Side-chain substitutions in a nanobody designed against Dictyostelium COQ10

The target is the mitochondrial coenzyme Q-binding protein COQ10 of Dictyostelium, possibly a single domain of it, with the sequence: MIKYSNLVIPKTKSILKSGCNNNIGYGDRYFFNKLFGSNDASDTHNQPTTKIVTKEMTKELKYPVNQVYSVIIKVEDYKEFLPFCLNSTILKREKDKNHFEAELEVGQGTIKESYVSKVVYKENKFIESTATDTPLFHKLINTWSFKQGQTPNTTIAHCKLIYQFKSPFYATLMENFFASSLDVMINSFDKRCDELYGSSNSFKK

The starting binder is a nanobody of 112 residues: EVQLVESGGGLVQAGGSLRLSCVASGITIKDNETAWYRQPPGNERDWVATIHGGITSYADSVKGRFTVSRDNAKNTLYLQMNSLEPEDTATYYCWDHDAKIWGQGTLVTVSS

The site comprises two stretches of the target: a loop bearing Asn46, Gln47 and Pro48, and a segment in which the loop residues Lys166 and Ser167 lead into a helix carrying Pro168, Phe169, Tyr170, Thr172 and Leu173. In the starting model, binder residues Glu33, Trp47, Thr50, His52, Ile55 and Ser57 surround target Phe169, while the binder's Tyr37, Trp95, Lys100 and Trp102 meet the first loop. Numbering is sequential along each chain and follows no antibody scheme. All structures and binding outcomes described here are computational predictions and have not been measured in a laboratory.

The first design puts serine in place of His52, in the binder's CDR2, and ranks about level with the start. Histidine lies against target Leu7 and Phe169 and hydrogen-bonds to Tyr170, whereas serine, in a shifted pose, keeps only Phe169. The contacts do not explain why this loss costs so little. The starting sequence remains the current lead, the design on which the next substitution is made.

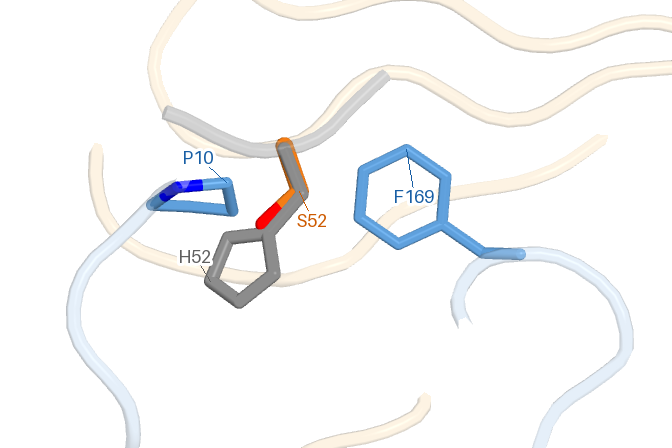
Serine (orange) in place of binder His52 (gray), with target Pro10 and Phe169 in blue. Each close-up shows one of several predicted models, with close polar atoms joined by dashes; the description keeps to bonds found in a majority of the models.

Serine in place of His97, in CDR3, also leaves predicted affinity essentially unchanged. The histidine only grazes target Lys166 and Ser167, and serine makes no lasting contact, so there is probably little to lose. The substitution is not kept.

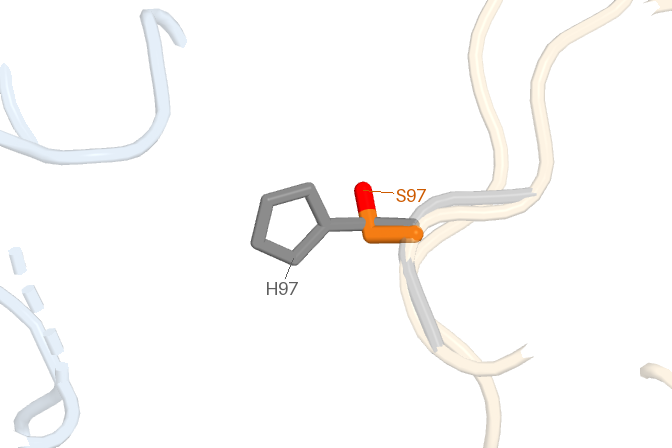
Serine in place of binder His97, with no target residue near enough to be drawn.

With glutamine in place of His97, predicted affinity is higher. The pose shifts, and glutamine brushes target Gln47 as well as Lys166 and Ser167. Its flexible amide may suit this polar edge better than a ring or a short hydroxyl, although such light contacts cannot establish the reason. This design becomes the current lead.

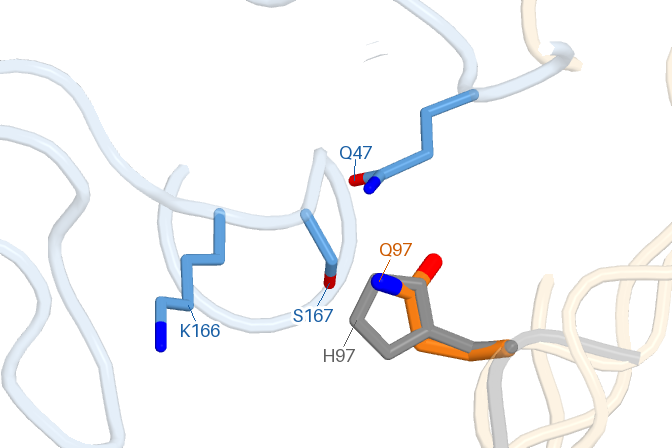
Glutamine in place of binder His97, near target Gln47, Lys166 and Ser167.

On the Gln97 background, glutamate in place of His52 ranks far lower. Histidine rests on target Phe169 and hydrogen-bonds to Tyr170, but the variant cannot be placed reliably on the target. A negative charge beside these aromatic rings may be costly to strip of water.

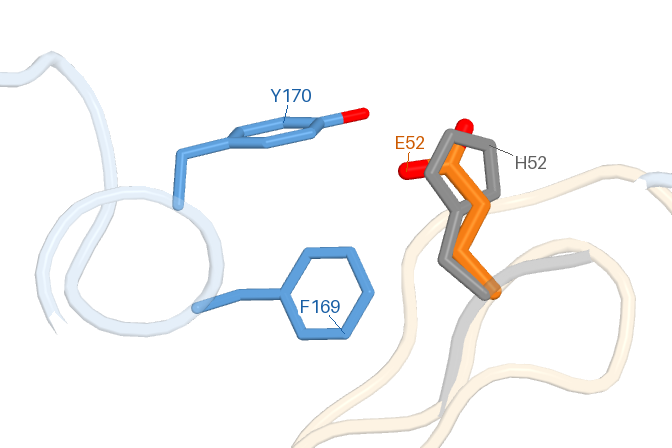
Glutamate in place of binder His52, overlaid on the earlier pose with target Phe169 and Tyr170.

Methionine in place of Glu33, in CDR1, is strongly disfavored by the calculation. Glutamate hydrogen-bonds to target Ser167 while lying against Phe169, and the variant yields no dependable pose. Methionine offers similar length but is a poor hydrogen-bond acceptor, which suggests that the polar tip matters.

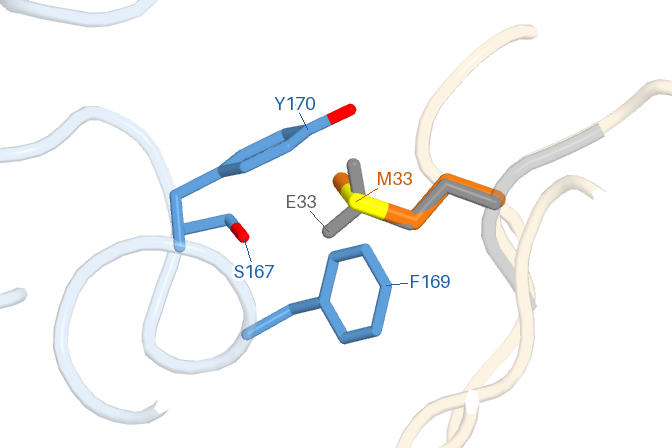
Methionine in place of binder Glu33, overlaid on the earlier pose with target Ser167, Phe169 and Tyr170.

Proline in place of Glu33 likewise gives a much lower predicted affinity, again without a settled pose. Its side chain cannot replace the hydrogen bond to target Ser167, and its ring may also constrain the CDR1 backbone unfavorably.

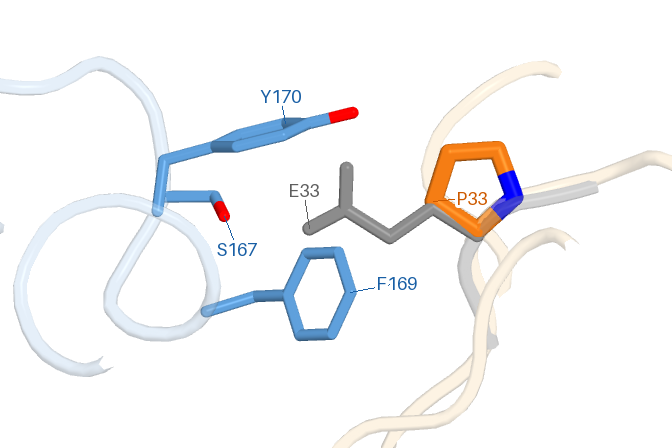
Proline in place of binder Glu33, overlaid on the earlier pose with target Ser167, Phe169 and Tyr170.

The next design, with tyrosine in place of Asp31 in CDR1, ranks lower than the current lead. The aspartate has no persistent contact with the target and the variant's placement is uncertain, so contacts offer no explanation.

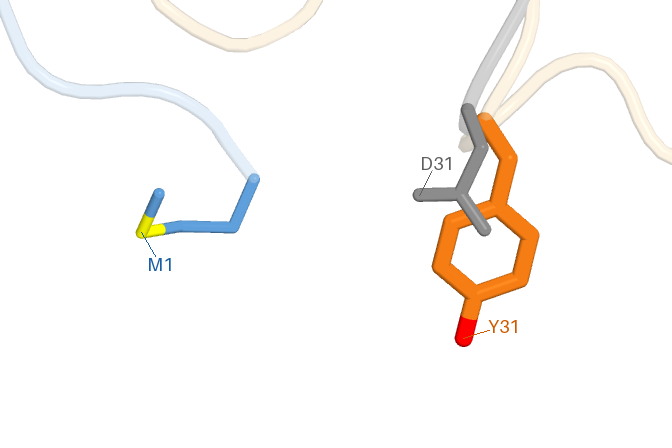
Tyrosine in place of binder Asp31, overlaid on the earlier pose with target Met1.

With phenylalanine in place of Thr50, in CDR2, predicted affinity is far lower. Threonine sits directly against target Phe169, and no reliable complex emerges once it is replaced. A plausible reading is that the added ring crowds the space that the target's own ring needs.

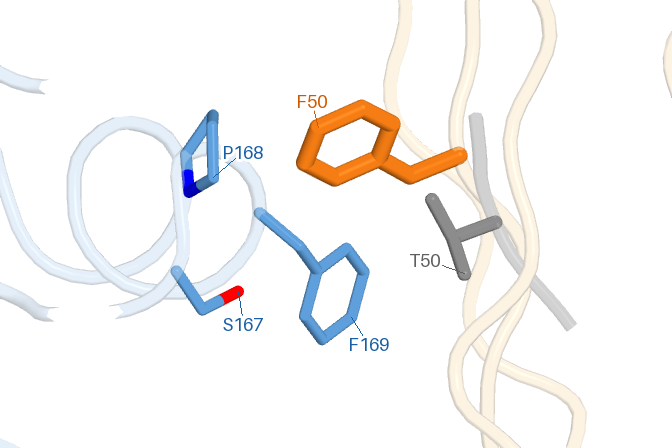
Phenylalanine in place of binder Thr50, with target Ser167, Pro168 and Phe169.

Valine in place of Ser57, also in CDR2, is favored by the calculation. Serine touches only target Phe169, while valine reaches Thr172 too, and its branched hydrocarbon probably suits this largely nonpolar face of the helix. The gain comes despite a shift that removes the hydrogen bond from binder His52 to target Tyr170 and the contact of binder Ile55 with target Leu173. The current lead now carries Val57 and Gln97.

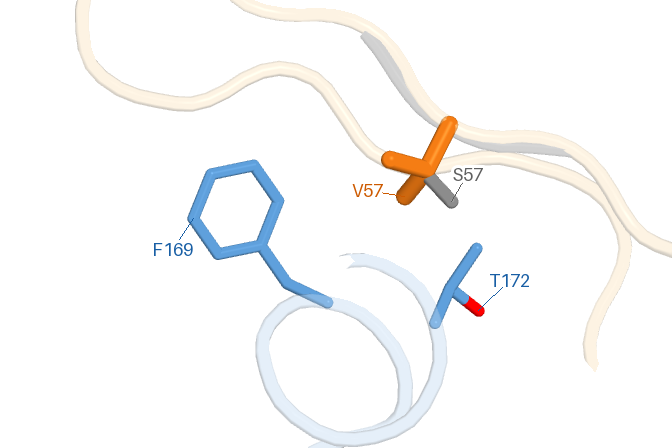
Valine in place of binder Ser57, beside target Phe169 and Thr172.

Tried on this new background, glutamate in place of His52 ranks lower. This time a pose is obtained, in which glutamate keeps the histidine's contact with target Phe169 and adds a hydrogen bond to Tyr170. An extra bond therefore need not improve a design, and here it may fail to repay the cost of partly burying a charge.

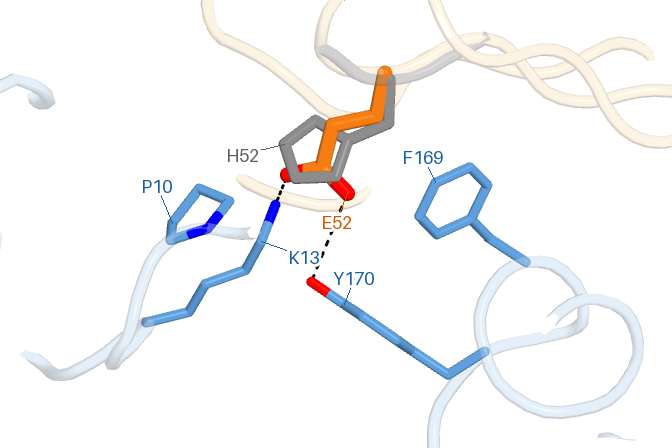
Glutamate in place of binder His52, with target Pro10, Lys13, Phe169 and Tyr170.

Glycine in place of Thr50 gives a higher predicted affinity. Position 50 gives up nearly all its contact with target Phe169, but its neighbors gain as the pose adjusts: binder Glu33 now lies against target Tyr170, and the framework residue Trp47 against target Phe169 and Thr172. Removing the side chain seems to let the helix settle more closely on the binder. Gly50 joins Val57 and Gln97 in the current lead.

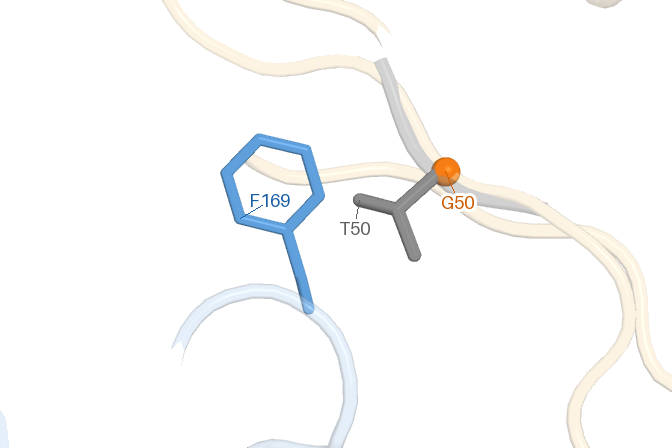
Glycine in place of binder Thr50, facing target Phe169.

Glutamine in place of Glu33 is disfavored by the calculation. The amide preserves the hydrogen bond to target Ser167 and the contact with Phe169, but not the contact with Tyr170. A shift in pose also breaks a hydrogen bond that binder Gln97 makes in the current lead to the backbone of target Lys166. Since glutamate and glutamine are almost the same size, the carboxylate itself appears to matter.

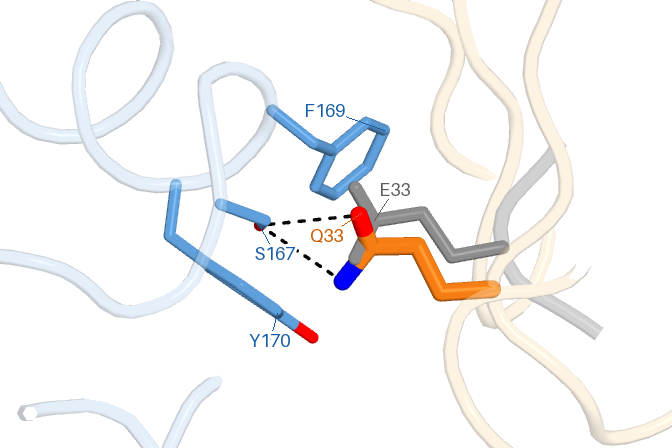
Glutamine in place of binder Glu33, with target Ser167, Phe169 and Tyr170.

A design with valine in place of Gly50 ranks lower. Valine presses on target Phe169, which glycine hardly reaches, yet binder Glu33 loses target Tyr170 and binder Trp47 loses target Phe169 and Thr172. These are the very contacts that arrived with glycine, supporting the idea that bulk here holds the helix away.

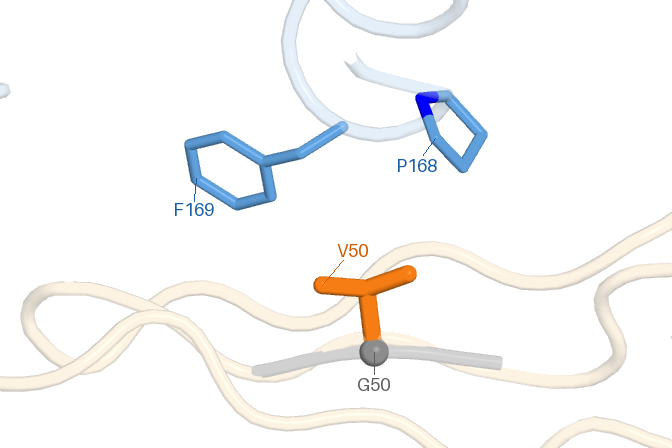
Valine in place of binder Gly50, with target Pro168 and Phe169.

Alanine in place of Gly50 also lowers predicted affinity. Its methyl group meets target Phe169, while binder Glu33 and His52 no longer lie against target Tyr170 and binder Trp47 parts from Phe169. Even one added carbon seems enough to disturb the fit.

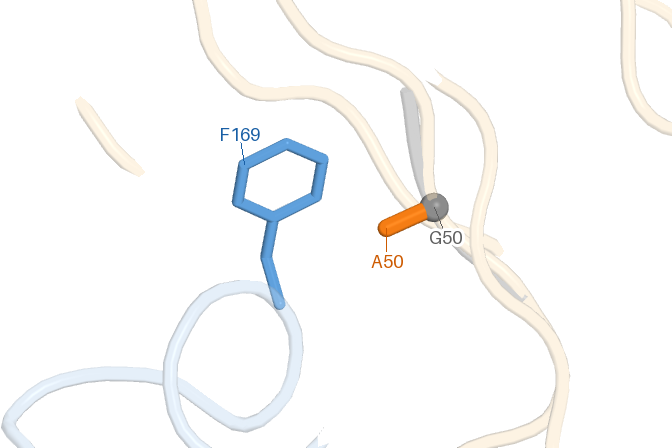
Alanine in place of binder Gly50, next to target Phe169.

With valine in place of Glu33, the design ranks below the current lead. Valine still touches target Phe169 and Tyr170 but cannot hydrogen-bond to Ser167. In the altered pose, binder Tyr37 reaches target Pro168 and binder Trp47 hydrogen-bonds to target Thr172, whereas binder His52 loses its hold on Tyr170 and binder Ile55 leaves Phe169. The new contacts apparently do not make up for those lost.

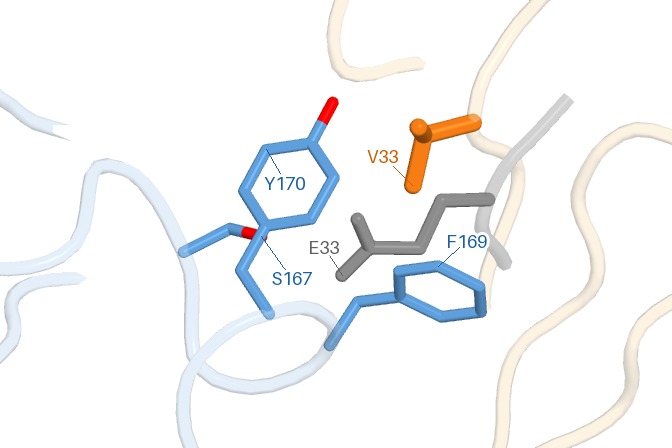
Valine in place of binder Glu33, with target Ser167, Phe169 and Tyr170.

Valine in place of Ile101, in CDR3, makes no appreciable difference to the ranking. The pose moves, but neither side chain stays in contact with the target, consistent with a conservative change outside the interface. Isoleucine is retained.

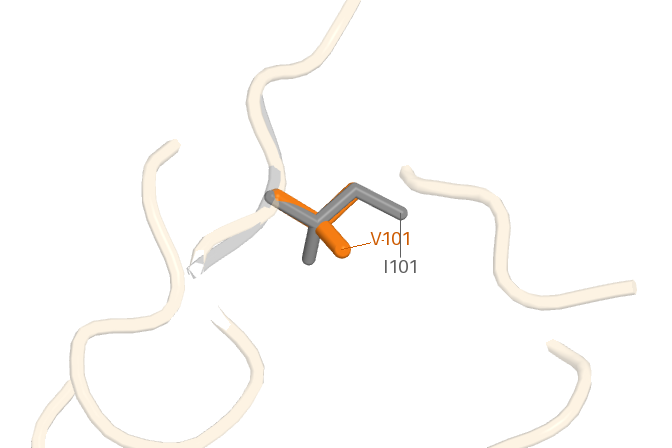
Valine in place of binder Ile101, with no target residue near enough to be drawn.

The best design overall combines Gly50, Val57 and Gln97. It ranks far higher than the start, and its interface is predicted with moderate confidence. Its sequence is: EVQLVESGGGLVQAGGSLRLSCVASGITIKDNETAWYRQPPGNERDWVAGIHGGITVYADSVKGRFTVSRDNAKNTLYLQMNSLEPEDTATYYCWDQDAKIWGQGTLVTVSS

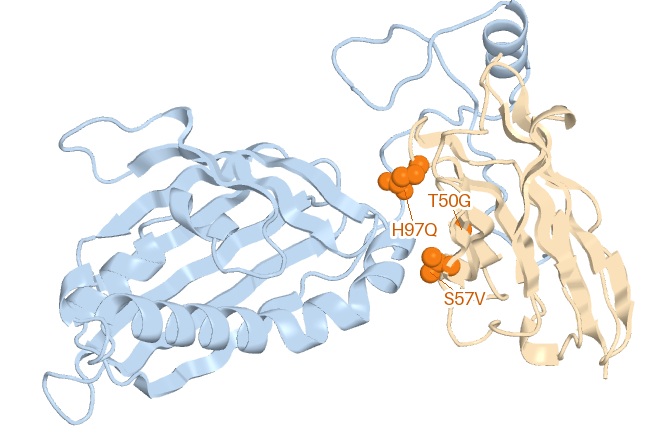
The final complex, with the target in pale blue, the binder in pale orange and the substituted positions as orange spheres.

The predictions favor a binder that encloses target Phe169 while leaving it room. Binder Trp47, His52, Ile55 and Val57 supply aromatic and aliphatic walls, with the small hydrophobic Val57 also reaching target Thr172 and Leu173 in the final model. At binder position 50, glycine ranks best of the residues tried. Position 33 favors glutamate, which hydrogen-bonds to target Ser167 and lies against Phe169 and Tyr170. Histidine at position 52 hydrogen-bonds to Tyr170, although serine does about as well on the starting background.

At the polar edge, the calculation prefers glutamine at binder position 97, where in the final model it hydrogen-bonds to the backbone of target Lys166. Binder Tyr37, Trp95, Lys100 and Trp102 cover the target loop from Asn46 to Pro48, but they are never varied, so their requirements remain untested. The predictions argue against adding a side chain at position 50, placing glutamate at 52 or tyrosine at 31, and exchanging Glu33 for methionine, proline, valine or even glutamine.